Fitting a helical minibinder to a bacterial aminotransferase

An arginine on a helix of the target offers a binder both a positive charge to pair with and a long stem to pack against. It is one of several at this site on diaminobutyrate--2-oxoglutarate aminotransferase, from a Gammaproteobacteria bacterium. All structures and binding effects described here are inferred by computation, not observed.

The target sequence is: MTDWSEHVNKEVLLDYGTRLVGGFSEPFYKAPAGHAMAEVQFTRDYERSALHELAHWCIAGDERRRLDDYGYWYKPDGRTDEQQARFFAVEAKPQALEKYFCHALNVSFDVSVDNLGNTGVDGIDEFKADVDRQFDRYAATGRPARAAVIFDCLYLWRQIQGGTV

The starting binder, of 83 residues, is: MISFEDIEALLEELETLSKKERVVALLQFMEEHGASDSDVLEELDVYVAERFEDLDDDDQEKAADEILKTFVDVILEVREEQQ

This is the structural model for those sequences.
Amino acid sequence: MTDWSEHVNKEVLLDYGTRLVGGFSEPFYKAPAGHAMAEVQFTRDYERSALHELAHWCIAGDERRRLDDYGYWYKPDGRTDEQQARFFAVEAKPQALEKYFCHALNVSFDVSVDNLGNTGVDGIDEFKADVDRQFDRYAATGRPARAAVIFDCLYLWRQIQGGTV
Amino acid sequence: MISFEDIEALLEELETLSKKERVVALLQFMEEHGASDSDVLEELDVYVAERFEDLDDDDQEKAADEILKTFVDVILEVREEQQ
């Protein structure tokens, strides 16, 4: 369960006209339309799906958030090796932020590689190293503004839970 | 297949065109490459990530938004016309 999601919605995402919403079969960012708030849609009630999509939201700039986003680079025949390498290049920062959110909540983190189910080879190890390098860079130099606010919100939520009798 | 050179050429073309001309240019680009607007957007995301990888995160986000604004305006127009 992602009990913290309502807290993040109330304390952070509402100011951006956005809601983090579970119960879906696939992740999706739905851009705002008319009076409808934007939605960061995550899979079922999976905490890691929620954190993953929230991390992508923190990376996406104002212009990118005007468009619906399926959160994937789908090809009819899957990804070539070149496309997979480019996917990893785009994913390193969001997954480094996801790792930070996991730390705020005191939960474990593993990288996500959506259609490399057979990877345990050099490609995924290099990606893990890139994510860890970017995580260390964020620790040294600071996180994007929205990610910093969300991290503090998650950390405070956890402290409140631990302090509640 | 969309290359970074294809993306850069499209960006330069869009900068000089009127709103209506931009829609036509993007539709022609999509037809030439057998690509959807989502395909173009995905290649643009990669282009931005690699082009500005040396900038800090705030500067990269700003640079991305500057490039994306014209594309997003045109993509929204194309999606509206395809309705």

The binder meets the target mainly through its third and fourth helices. Each mutant carries edits to the binder and is compared with the baseline, the best design so far.

The first mutant changes Met30 to Glu, and its predicted binding is on par with the baseline's. Neither side chain at this second-helix position keeps contact with the target, so the new charge has no partner there.

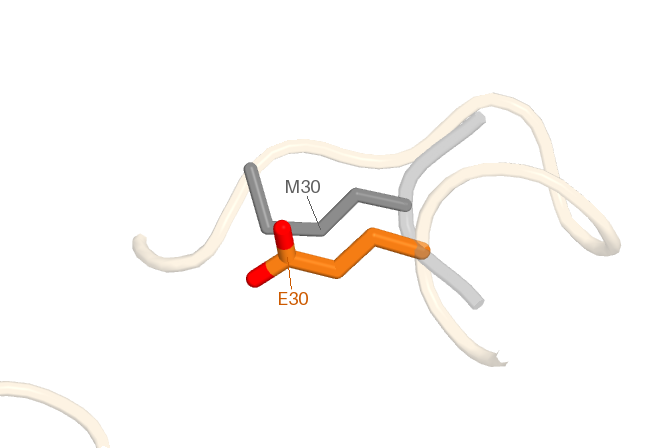
Met30 to Glu, with no target residue near enough to draw; close-ups show old side chains in gray, new ones in orange and target residues in blue. Here and below, any dashes link polar atoms that lie close in one sampled model; the text counts only contacts that most of the models share.

After Asp65 to Ala and Leu76 to Ala, both in the fourth helix, predicted affinity is much lower. Asp65 hydrogen bonds to the backbone of target Asp62 and Glu63, which alanine's side chain cannot do, and Ala76 gives up leucine's packing on target Leu67. The binder shifts, and its Gln60 loses a hydrogen bond to target Lys93. Either edit, or both, could be responsible.

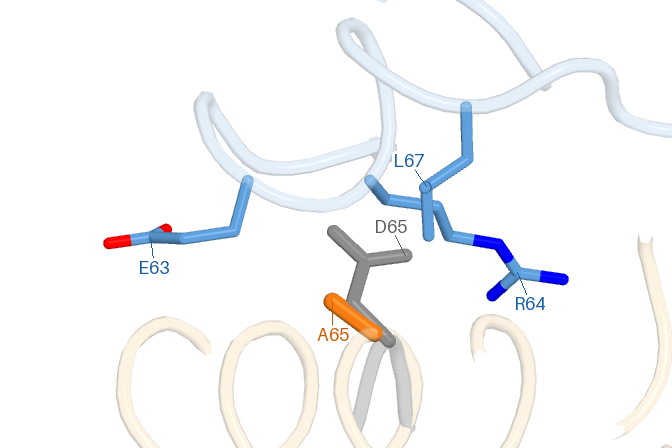
Asp65 to Ala, with the old binder laid onto the new pose, beside target Glu63, Arg64 and Leu67.

For Leu41 to Tyr, in the third helix, the binding outlook is likely negative. Leucine packs on target Arg64 and Leu67, while tyrosine keeps Leu67 but trades Arg64 for Tyr70. The branched side chain apparently fits the arginine's stem better than a ring does.

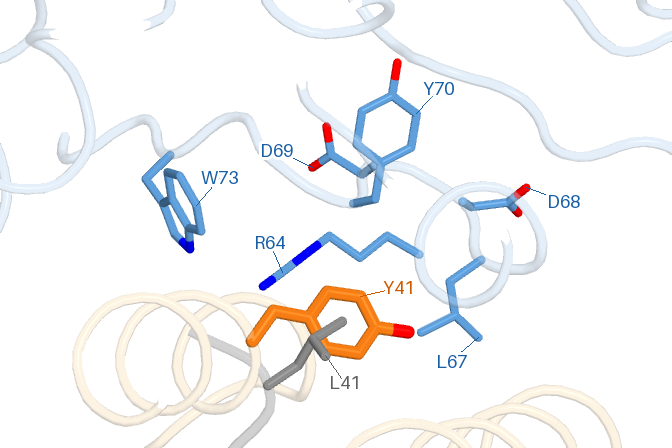
Leu41 to Tyr, near target Arg64, Leu67 and Tyr70.

Combining Glu42 to Asn with Leu76 to Phe is predicted to weaken binding. In the third helix, Glu42 rests on target Trp73, which the shorter asparagine only grazes. Phe76 keeps target Leu67 and also reaches Arg66, so the added bulk is no obvious culprit, but the two effects cannot be separated.

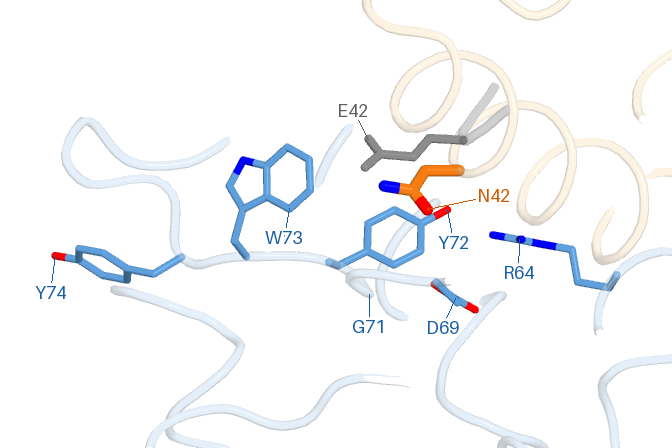
Glu42 to Asn, near target Arg64, Tyr72 and Trp73.

Against the baseline, the Glu42 to Tyr mutant ties on computed affinity. The ring leaves target Trp73 for Tyr72, and a hydrogen bond forms to the backbone of target Phe87. The old and new contacts seem to be worth about the same.

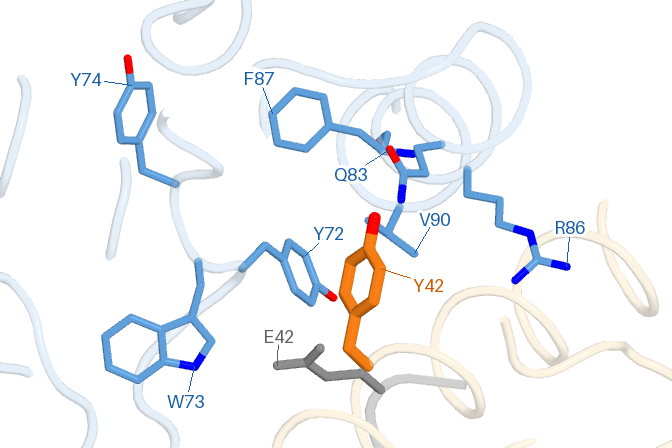
Glu42 to Tyr, near target Tyr72, Trp73 and Phe87.

With Phe4 to Tyr and Glu42 to Ser, modelled binding stays level. Position 4, in the first helix, stops packing on target Arg86, and serine hardly reaches target Trp73. Neither original contact appears essential.

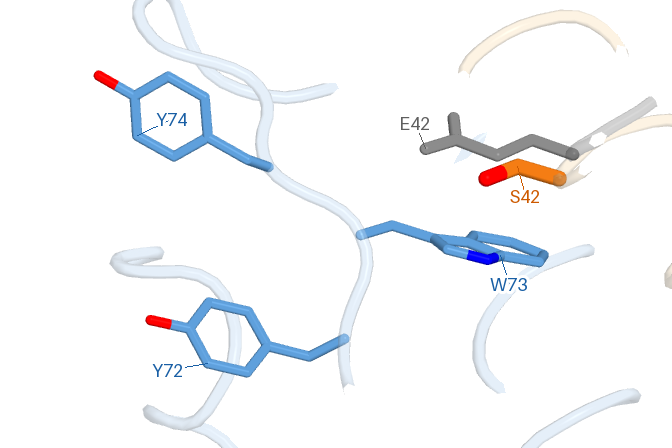
Glu42 to Ser, near target Tyr72, Trp73 and Tyr74.

After Asp45 to Leu and Leu76 to Glu, predicted affinity falls sharply, and the binder cannot be placed reliably. The first edit removes a salt bridge from the third helix to target Arg64. The second puts a charge where leucine lay against target Leu67. Both are plausible causes.

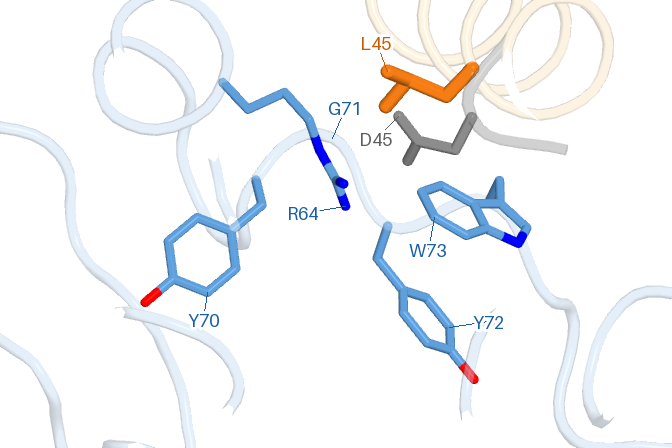
Asp45 to Leu, near target Arg64, Tyr72 and Trp73.

For Asp45 to Ala alone, the predicted outlook is strongly negative, again with no dependable binding position. Alanine adds no bulk, so crowding is an unlikely explanation. The carboxylate paired with target Arg64 appears to anchor the interface, and its loss could account for the preceding result too.

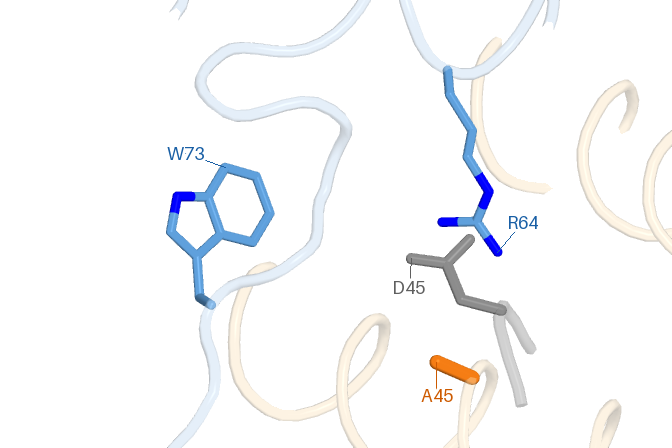
Asp45 to Ala, near target Arg64 and Trp73.

Asp57 to Trp with Glu61 to Asn leaves computed binding essentially unchanged. These fourth-helix edits give up salt bridges to target Lys93 and Arg146, respectively. Tryptophan spreads over target Ile59, Lys93, Tyr138, Arg143 and Pro144, while asparagine removes a negative charge near target Asp62. The gains may offset the losses.

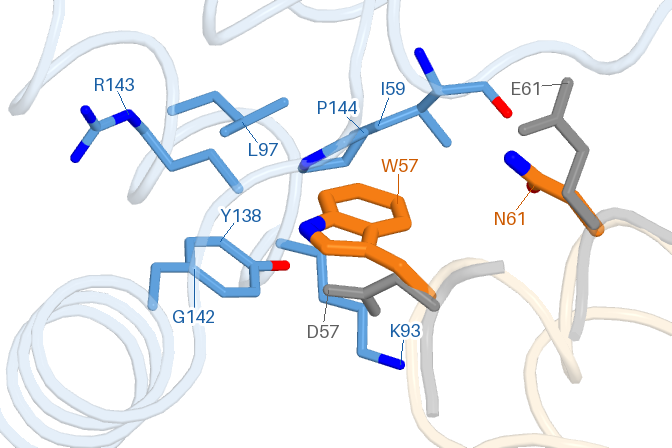
Asp57 to Trp and Glu61 to Asn, near target Ile59, Lys93, Tyr138 and Pro144.

The mutant carrying Glu43 to Asp and Leu68 to Ala ties with the baseline on predicted affinity. The shorter acid in the third helix loses its salt bridge to target Arg86, while alanine in the fourth still touches target Arg64. Binder Met1 now packs on Arg86, perhaps compensating. Salt bridges do not seem equally important across this site.

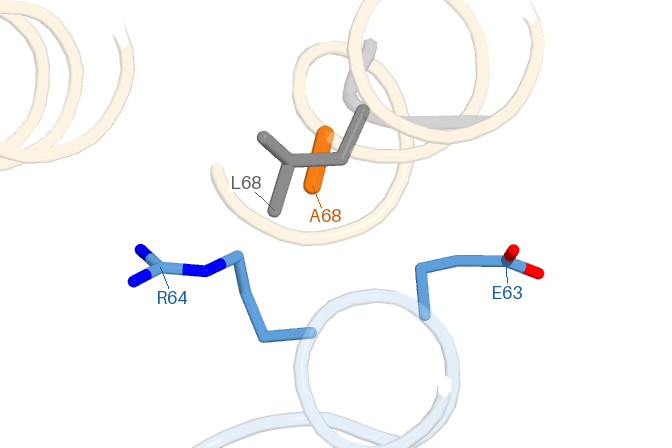
Leu68 to Ala, near target Glu63 and Arg64.

With Glu42 to Asp and Val72 to Phe, modelled binding is weaker than the baseline's. Asp42 keeps target Trp73 but sits near the like charge of target Asp69. In the fourth helix, Phe72 retains target Arg66 and Leu67 but loses Glu63. Binder Leu41 and Glu43 also lose their contacts with target Arg64 and Arg86. Repulsion, bulk or both may disturb the fit.

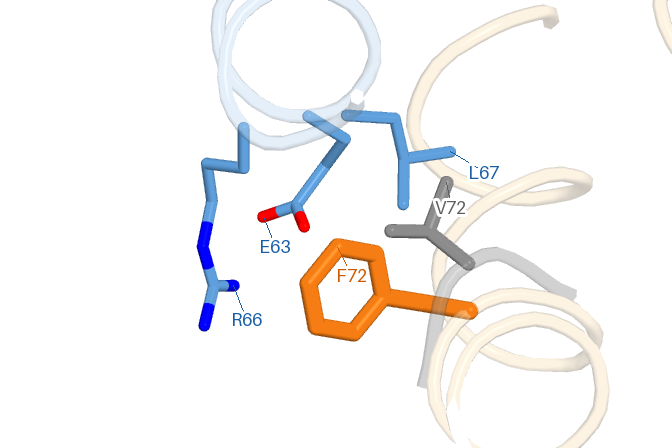
Val72 to Phe, near target Glu63, Arg66 and Leu67.

After Phe4 to His, expected affinity is about the same. Histidine only brushes target Arg86, where phenylalanine packed, again suggesting that this contact contributes little.

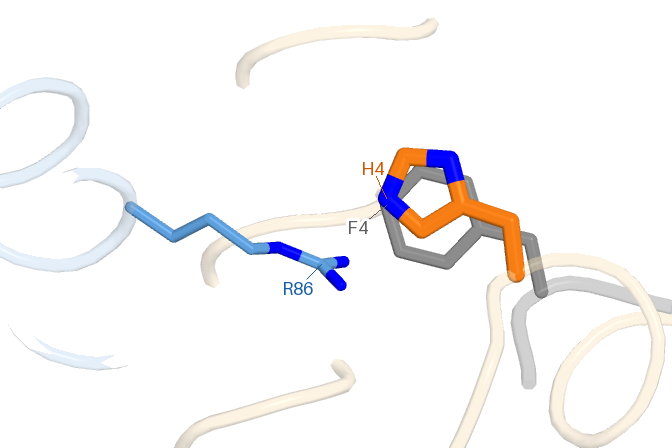
Phe4 to His, near target Arg86.

For Glu42 to Phe, the binding outlook is likely positive. The ring leaves target Trp73 and packs among Tyr72, Arg86 and Phe87. Binder Asp45 gains a hydrogen bond to target Tyr72, and binder Arg79 gains one to the backbone of target Asp68. Tyrosine gave no such improvement, perhaps because its hydroxyl holds the ring in a less snug position. Phe42 enters the baseline.

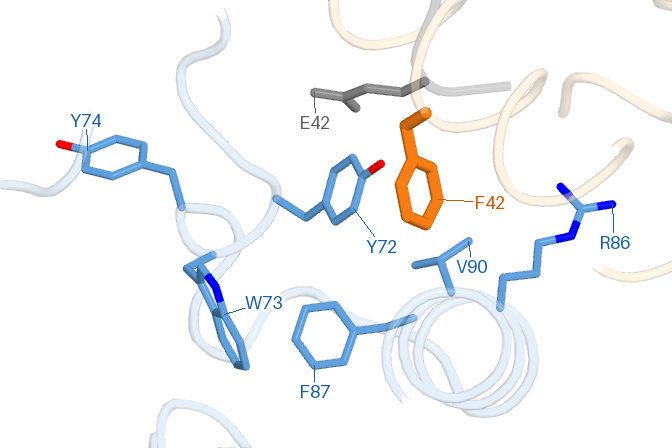
Glu42 to Phe, near target Tyr72, Trp73, Arg86 and Phe87.

Arg79 to Met, in the fourth helix, is predicted to leave binding unchanged. Methionine drops the new hydrogen bond to target Asp68 and finds no lasting replacement. That bond is therefore unlikely to explain the gain from Phe42.

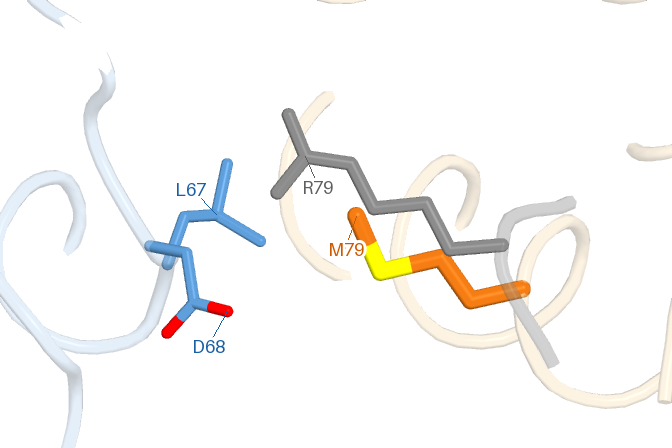
Arg79 to Met, near target Leu67 and Asp68.

Against the baseline, the mutant with Ala49 to Val and Glu50 to Tyr wins on computed affinity. Both original third-helix residues scarcely reach target Ala89. Valine now packs on target Ala89 and Val90, and tyrosine on Ala89. Covering this nonpolar patch probably helps, although neither edit can be credited alone. Both join Phe42 in the baseline.

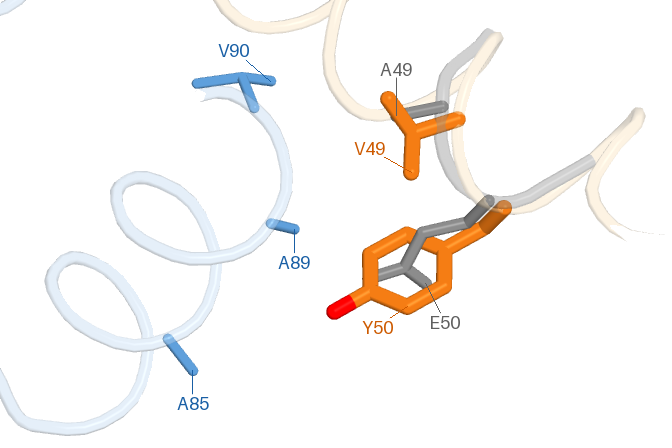
Ala49 to Val and Glu50 to Tyr, near target Ala85, Ala89 and Val90.

With Phe4 to Asn and Ser38 to Gln, predicted binding matches the baseline's. Asn4 hydrogen bonds to target Arg86. In the third helix, Gln38 hydrogen bonds to target Asp69 and packs on Tyr70, which serine only skimmed. Such bonds may simply replace bonds to water.

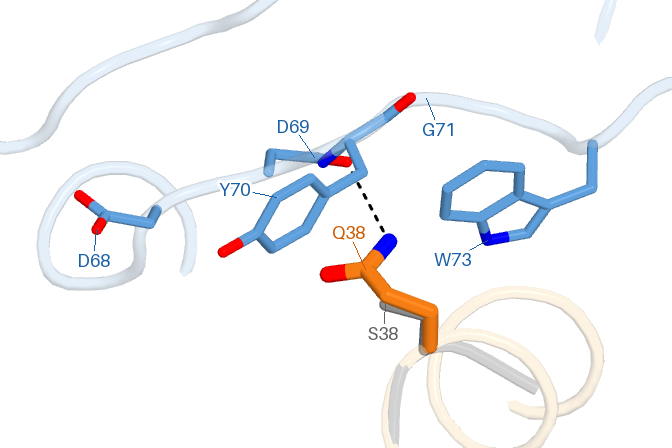
Ser38 to Gln, near target Asp69 and Tyr70.

After Phe42 to Tyr and Arg79 to Ser, expected affinity is lower. Phe42 packs on target Tyr72, Arg86, Phe87 and Val90, whereas tyrosine keeps only the Tyr72 packing and hydrogen bonds to the Phe87 backbone. Ser79 loses what was only a faint contact with target Leu67 and Asp68. The earlier single edits point to position 42 as the likelier cause, though serine at 79 is not tested alone.

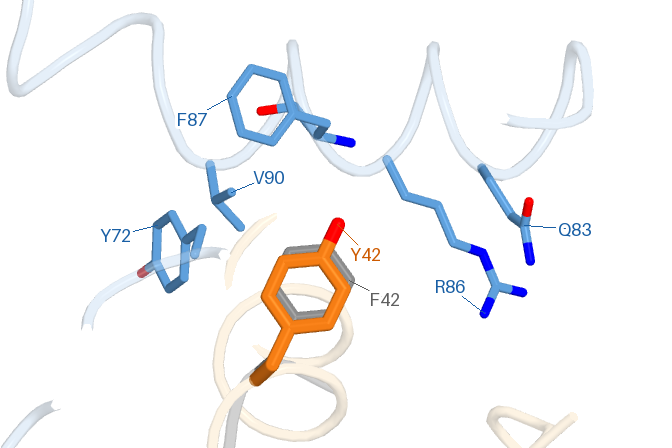
Phe42 to Tyr, near target Tyr72, Arg86, Phe87 and Val90.

The best design carries Glu42 to Phe, Ala49 to Val and Glu50 to Tyr. It is predicted to bind more strongly than the starting binder, and its interface is modelled with confidence.

Its sequence is: MISFEDIEALLEELETLSKKERVVALLQFMEEHGASDSDVLFELDVYVVYRFEDLDDDDQEKAADEILKTFVDVILEVREEQQ

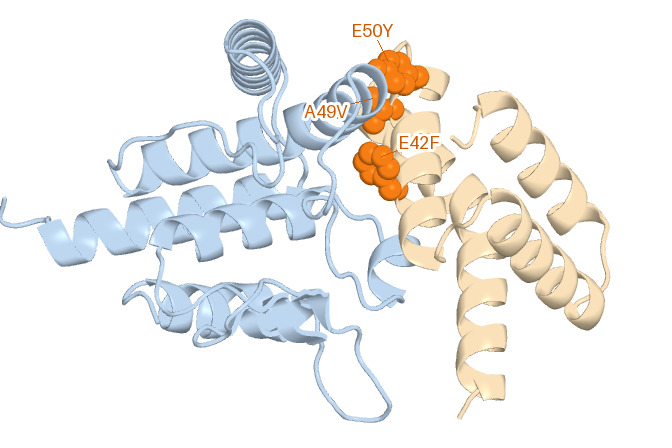
The whole final complex, with the target in pale blue, the binder in pale orange and side chains that differ from the start as orange spheres.

For this target, the predictions favor a charged anchor flanked by close nonpolar packing. Binder position 45 should keep its aspartate against target Arg64, with leucine beside it at 41. Position 42 prefers phenylalanine, among target Tyr72, Arg86, Phe87 and Val90, and valine at 49 with tyrosine at 50 covers target Ala89 and Val90. On the fourth helix, Asp65 against the target backbone and Val72 and Leu76 against target Leu67 are prudent to retain, although each is tested only in paired edits. Binder positions 4, 30 and 79 appear tolerant. The predictions argue against removing the acid at 45, placing tyrosine at 41, or trading the packing at 42 for a hydrogen bond.